Q: The target is a bacterial integron gene cassette protein: MDSKVRILVRKLSDVFADGHVEYRFEAQLHKFRIDHEGPTFWLYISREFAEDHTEEELVTSLVSWNISEAFRSSPKSRWLFLSETGVREVDCEFGKDR

The starting minibinder is: NSEEEDRELQFKEKKQDAKILAAMLKKMPPSELKKLEAELKKMGVIKSISDFISELNKAANATSMSEEPFVNKVSQKIRVALKIIKKIKAQ

Modelled complex:
């Protein structure tokens, strides 16, 4: 497991201490699934973004965006995408039933 | 399937990055913008700041996955530009 992925899983597990963090790499995306009471949360990080940033920069991005609040403010599943300009909630049109 | 949906998500997010950076450059103090332009030109990343802003707007308005190679190239320039902006603002 890549050291950047390991550090991110650890940080997410700290933030969501009551939850379980799963990881997959798929379609050039690092995908972190966070299961706890209630809806499932996802954090996506592109391969390119992870390669272009240090471990410290990646962890700092998670902290500065207050991802716990972003997820807990919603009664439904959420997808967050970490991009060059910040963390954004993505509308699940790509993941919704169609 | 989910692979194509993931590619489209990344494409969409890169367009949004371009939109956000274009807006940031519009608000940037002229002295900082001049420093950014000089660094990006020195690195061979851009020919001018006006050309770069034009690229950002074009990427932000891309409507088809056929433009993905162009949007990807602009995204690489965005990464470099944002690192330089961070250094400028830390001074």
């Amino acid at each position: 497991m890549d050291s950047k992925v390991r550090i991110l899983v650890r940080k997410l597990s700290d933030v969501f201490a009551d939850g379980h963090v799963e990881y997959r790499f798929e379609a050039q995306l690092h995908k972190f699934r966070i299961d706890h009471e209630g809806p499932t949360f996802w954090l996506y990080i592109s391969r390119e973004f992870a390669e272009d940033h240090t471990e410290e920069e990646l962890v700092t991005s998670l902290v500065s965006w207050n991802i716990s609040e972003a997820f807990r403010s919603s009664p439904k599943s959420r997808w967050l995408f970490l991009s060059e300009t910040g963390v954004r909630e993505v509308d699940c049109e790509f993941g919704k039933d169609r | 399937n989910s692979e194509e949906e993931d590619r489209e998500l990344q494409f969409k997010e890169k367009k949004q990055d371009a939109k956000i950076l274009a807006a940031m450059l519009k608000k940037m103090p002229p002295s900082e913008l001049k420093k950014l332009e000089a660094e990006l030109k020195k690195m061979g990343v851009i020919k001018s700041i006006s050309d770069f802003i034009s690229e950002l707007n074009k990427a932000a308005n891309a409507t088809s996955m056929s433009e993905e190679p162009f949007v990807n190239k602009v995204s690489q320039k965005i990464r470099v530009a944002l690192k330089i902006i961070k250094k400028i603002k830390a001074q």

A: Every structure and effect here is predicted by computation, with no experimental confirmation.

Q: What would you expect from L9Y/Q10W in the binder?

A: Much weaker binding, likely. Binder L9 rests against target Y44, F81, V90 and F94, while Q10 hydrogen-bonds to the A27 backbone and touches L29 and F81. The mutant has no reliable modelled placement; either larger ring may crowd this surface.

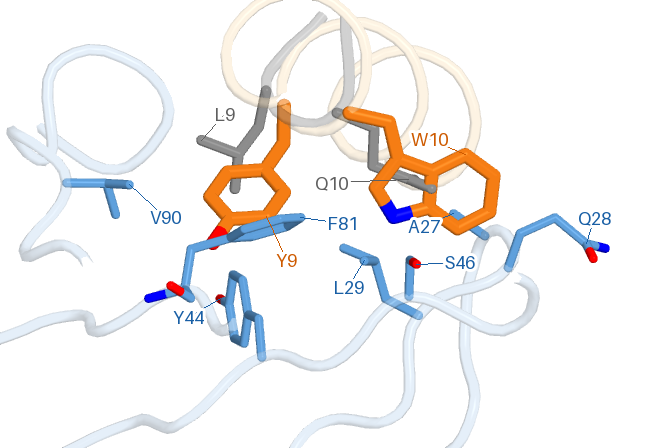
L9Y/Q10W is overlaid on the earlier pose near target A27, Y44 and F81, with old side chains gray, new ones orange and target residues blue. In every panel, a dashed line is a polar contact in that particular model; the text follows the consensus of the predictions, so the two can differ.

Q: Does E13K retain, exceed or fall short of the working design's binding?

A: It falls far short in the prediction, with no convincing pose. Binder E13 lies against target F81 and V90 and forms a salt bridge with R88. Lysine probably turns that attraction into repulsion.

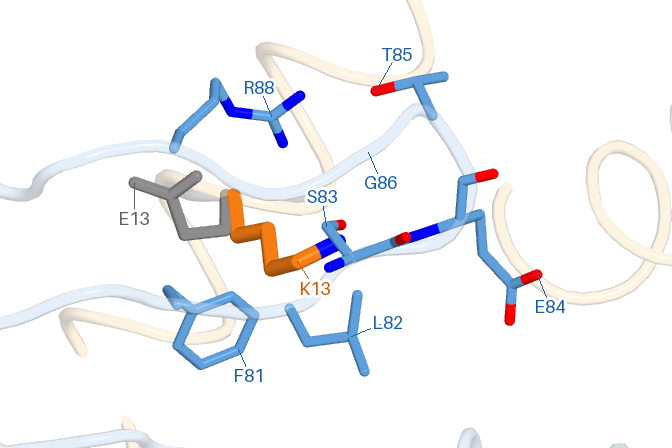
E13K is overlaid on the earlier pose beside target F81 and R88.

Q: Where does Q10H/D17H stand against the working design?

A: Behind it, as modelled. Binder H10 keeps the bond to target A27 but leaves F81. D17 hydrogen-bonds to target S83, T85 and the E84 and T85 backbone, and pairs with R88; H17 holds only S83. That loss plausibly matters, though the mutations aren't separated.

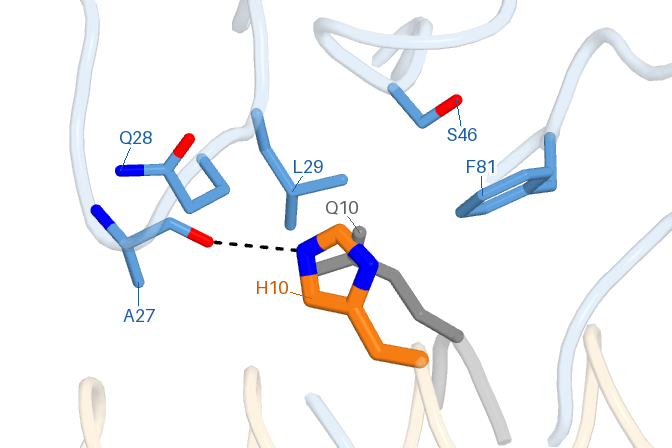
Q10H is shown with target A27, L29 and F81.

Q: Would L9M/R79Y count as affinity maturation?

A: No, predicted affinity erodes sharply and the pose is uncertain. Tyrosine cannot reproduce binder R79's salt bridge with target D52, and flexible methionine may fit leucine's hydrophobic site poorly. Either could be responsible.

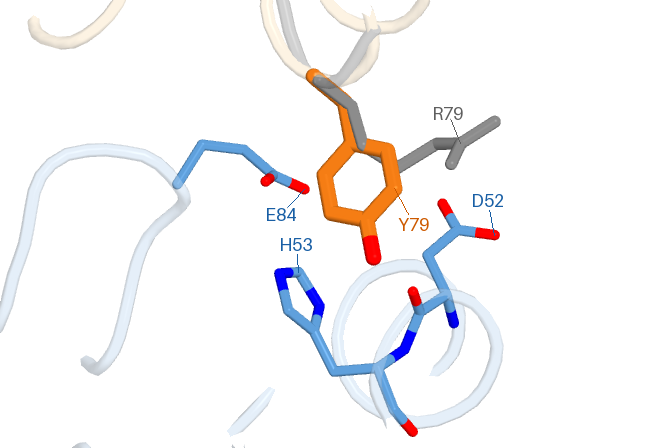
R79Y is overlaid on the earlier pose near target D52 and E84.

Q: Does E8K/E13F bind better or worse than the working design?

A: Worse, by prediction. Binder E8 only grazes target F94, and K8 makes no lasting contact. F13 touches target F81, R88 and V90, but the salt bridges from binder positions 13 and 17 to R88 both disappear. Hydrophobic contact seems a poor substitute.

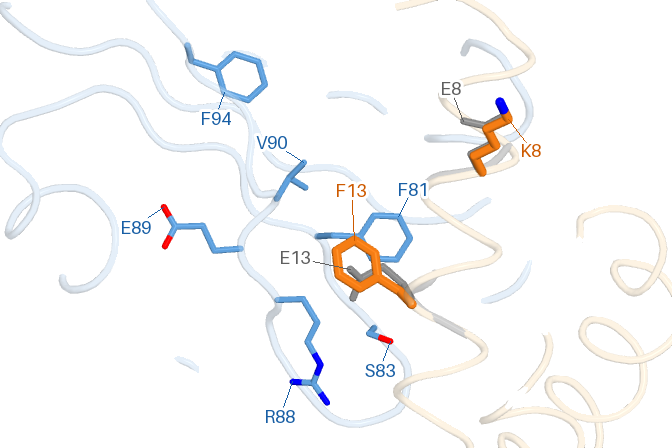
E8K/E13F is shown with target F81, R88, V90 and F94.

Q: True or false: K12L/D17K boosts affinity.

A: False; computed affinity drops. Binder position 12 stays off the target. K17 merely leans on target E84, giving up aspartate's hydrogen bonds and salt bridge, and binder E13 loses its pairing with target R88 too. A positive charge appears unsuited to this spot.

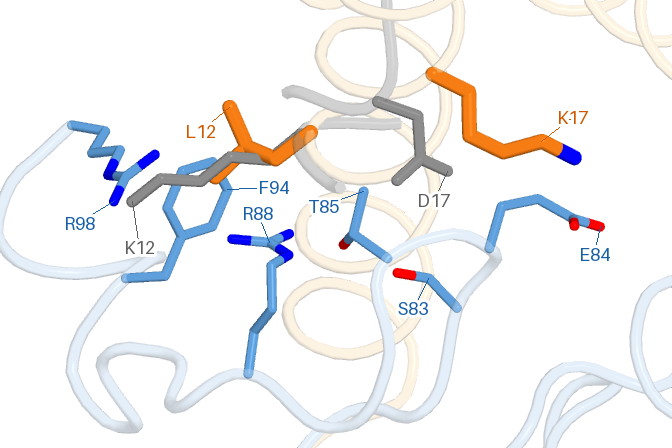
K12L/D17K is shown with target S83, E84, T85 and R88.

Q: What would you expect from E8D/I20P?

A: Much weaker binding, probably, as no dependable pose emerges. Binder E8 hardly participates, whereas I20 sits against target T85. Proline lacks a backbone NH and may distort the first helix, making it the likelier culprit.

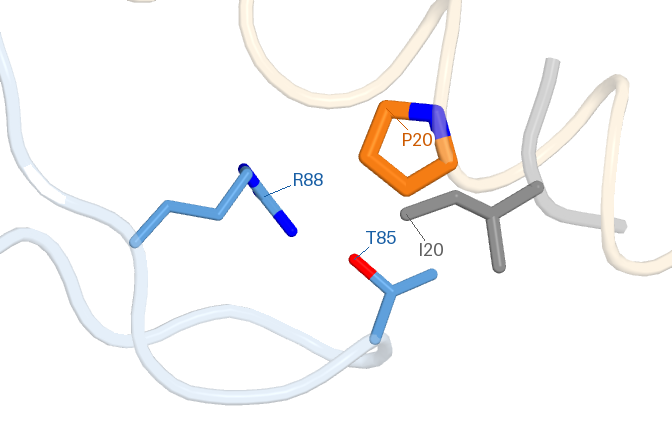
I20P is shown near target T85 and R88.

Q: Does K14M/R79Q retain, exceed or fall short of the working design's binding?

A: It is predicted to fall far short, without a settled pose. Binder K14 pairs with target E48, and R79 with D52. Neutral replacements allow neither salt bridge, suggesting this acidic patch needs positive partners.

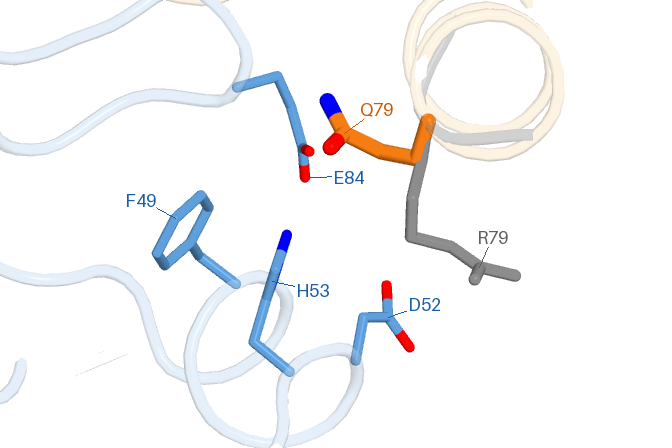
R79Q is overlaid on the earlier pose near target D52 and E84.

Q: Where does S2L/L9F stand?

A: Far behind in the prediction, with its placement unresolved. Binder S2 has no lasting target contact, so suspicion falls on F9. Target Y44, F81, V90 and F94 may accommodate a compact, branched side chain better than a ring.

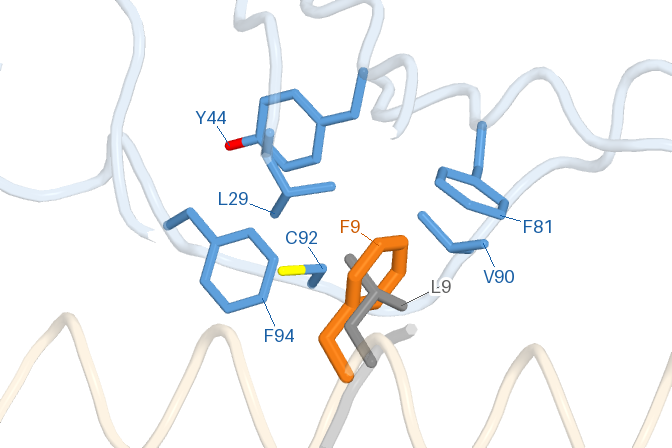
L9F is shown with target Y44, F81, V90 and F94.

Q: Would E13V mature affinity?

A: No, modelled affinity erodes. Valine still touches target F81 and R88 but forms no salt bridge, and binder D17 loses its E84 contact and its bond to the T85 backbone. This lone mutation suggests that the glutamate also supports neighboring interactions.

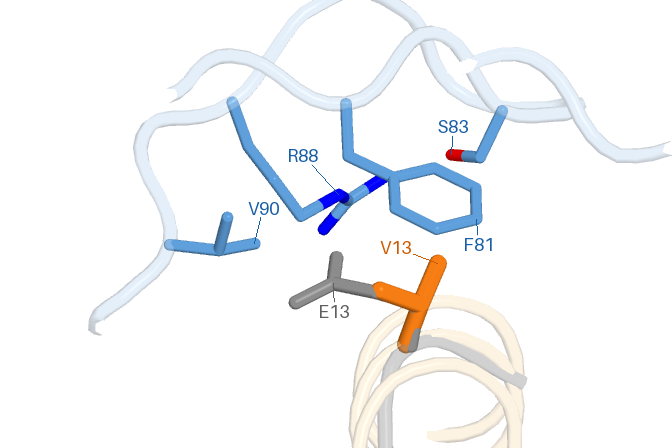
E13V is shown with target F81, R88 and V90.

Q: Is E5D/Q10D better or worse?

A: Worse, as computed. Both side chains shorten: binder position 5 loses target F94, and position 10 keeps L29 but loses F81 and the hydrogen bond to A27. Aspartate lacks glutamine's reach and its amide donor, which may explain part of the drop.

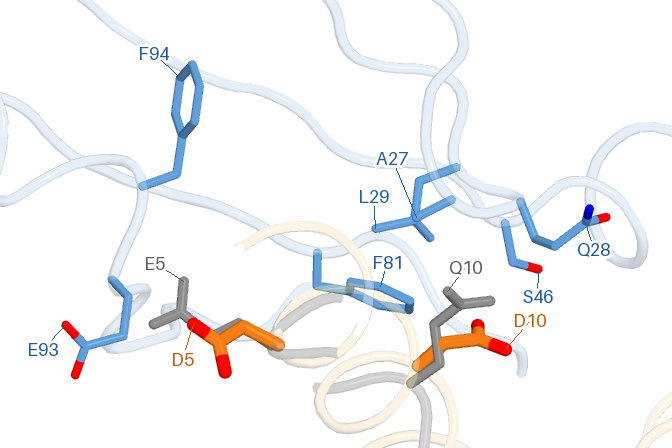
E5D/Q10D is shown with target A27, L29, F81 and F94.

Q: True or false: K12N boosts affinity.

A: False; predicted affinity stays about level. Neither residue at binder position 12 steadily engages the target, so its charge seems dispensable. The working design is still the starting sequence.

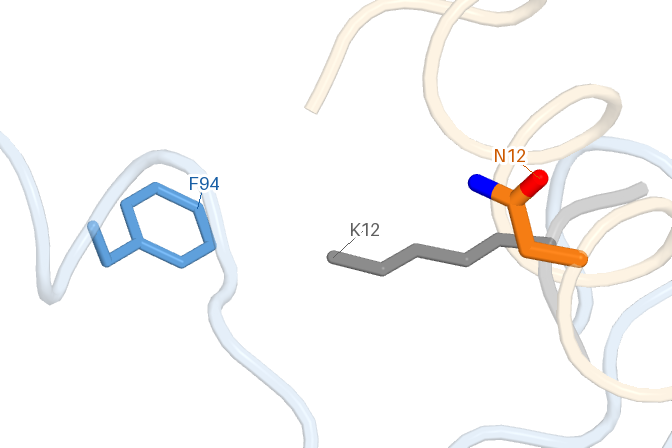
K12N is shown with target F94.

Q: What would you expect from K14E/I20L?

A: Much weaker binding, likely, with no trustworthy pose. Binder E14 would face target E48 with a like charge in place of a salt bridge. L20 reshapes the side chain beside target T85, a milder change that may also contribute.

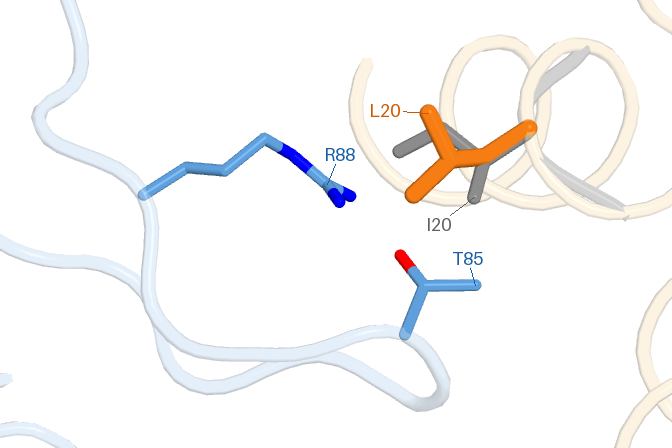
I20L is overlaid on the earlier pose near target T85 and R88.

Q: Does E5Q/S75Y retain, exceed or fall short of the working design's binding?

A: It exceeds it in the prediction and becomes the working design. Binder Q5 only brushes target F94 and its neighbors, where E5 rested on F94. Y75 reaches target E48, which serine did not. Binder Q76 gains a hydrogen bond to E48, and R79 a salt bridge with E51. These may outweigh contacts lost at binder Q10 and E13, though neither mutation can be credited alone.

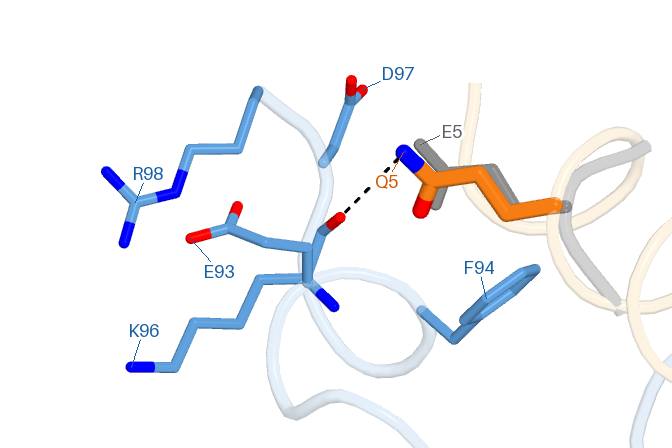
E5Q is shown with target E93, F94, K96 and D97.

Q: Where does L9I/I88L stand against this working design?

A: Ahead, as modelled, so both mutations carry forward. Binder I9 keeps target F81, V90 and F94 but leaves Y44, and binder position 88 stays off the interface. Isoleucine preserves leucine's size and hydrophobicity, but the contacts don't explain the gain.

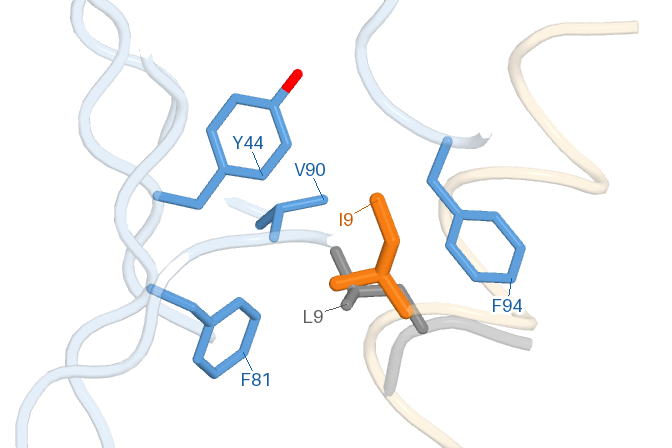
L9I is shown with target Y44, F81, V90 and F94.

Q: Would E13W/L82V mature affinity?

A: No, predicted affinity erodes sharply. Binder W13 spreads over target F81, R88, E89 and V90 but loses the salt bridge, like the other replacements there. Binder V82 barely reaches target E84, which leucine rested against. Binder I9 also loses target F81, and binder K86 its pairing with E57.

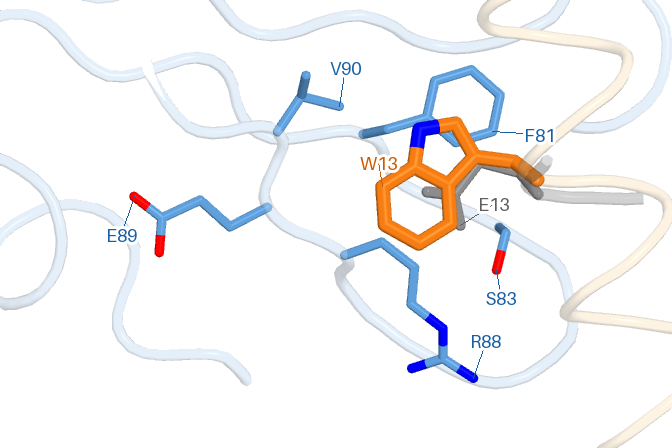
E13W is shown with target F81, R88, E89 and V90.

Q: Is L56M better or worse?

A: Better, by prediction, and it joins the working design. Neither residue at this position in the binder's third helix steadily touches the target. Yet binder R79 gains a salt bridge with target E48, and K86 settles against E57, so methionine may act indirectly by adjusting helix packing.

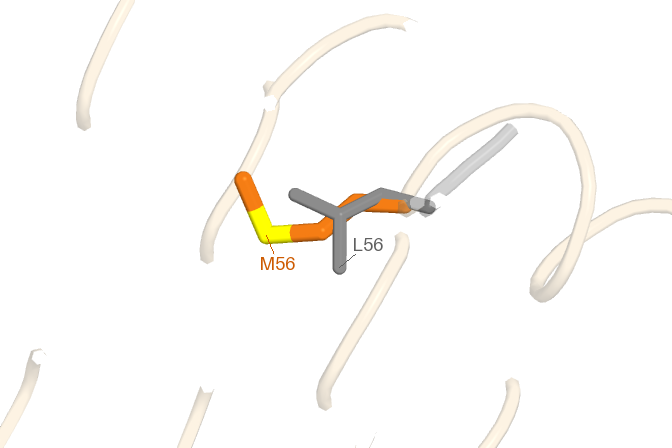
L56M is shown with no target residue close enough to draw.

Q: True or false: K14Y boosts affinity.

A: False; computed affinity falls. Binder Y14 hydrogen-bonds to target E48 in place of lysine's salt bridge, and binder Y75 loses its E48 contact. A neutral donor seems to serve less well than a positive charge.

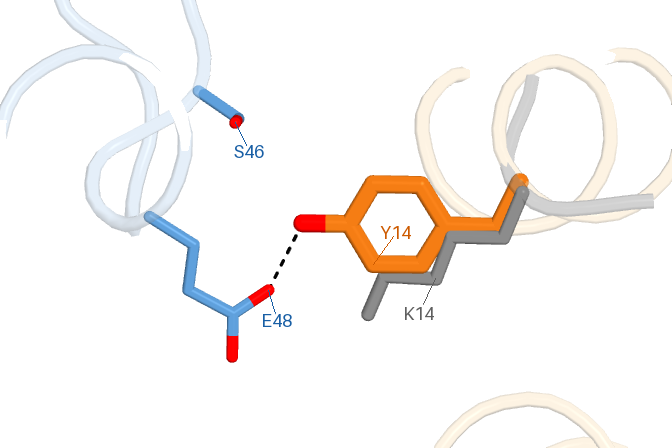
K14Y is shown with target S46 and E48.

Q: Which design comes out best?

A: The one carrying E5Q/L9I/L56M/S75Y/I88L, predicted to bind far better than the start, with a confidently modelled interface: NSEEQDREIQFKEKKQDAKILAAMLKKMPPSELKKLEAELKKMGVIKSISDFISEMNKAANATSMSEEPFVNKVYQKIRVALKIIKKLKAQ

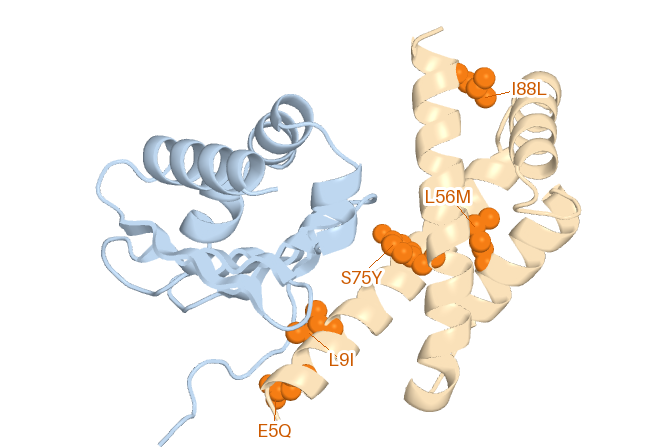
The final complex shows the target in pale blue, the binder in pale orange and the changed side chains as orange spheres.

Q: What does this target want from a binder?

A: On the binder's first helix, the predictions favor a compact, branched hydrophobe at position 9 against target F81 and V90, glutamine at 10 for the A27 backbone, and acids at 13 and 17 for R88, with D17 also bonding to S83 and T85. Binder K14 supplies a positive partner for target E48 and I20 covers T85, while D6, never varied, pairs with K31.

On the fourth helix, they favor positive residues facing the target's acids: binder R79 for E48, E51 and D52, K83 for D52, and K86 for E57, though the lysines are never varied. Binder Y75 and Q76 also engage target E48, and L82 rests on E84. Away from the interface, methionine is favored at binder position 56.

The predictions argue against removing or reversing the binder's charges at 13, 14, 17 and 79. Rings or methionine at 9 and proline at 20 also look risky. Only for 13 and 14 do single mutations support these warnings; the rest come from double mutants.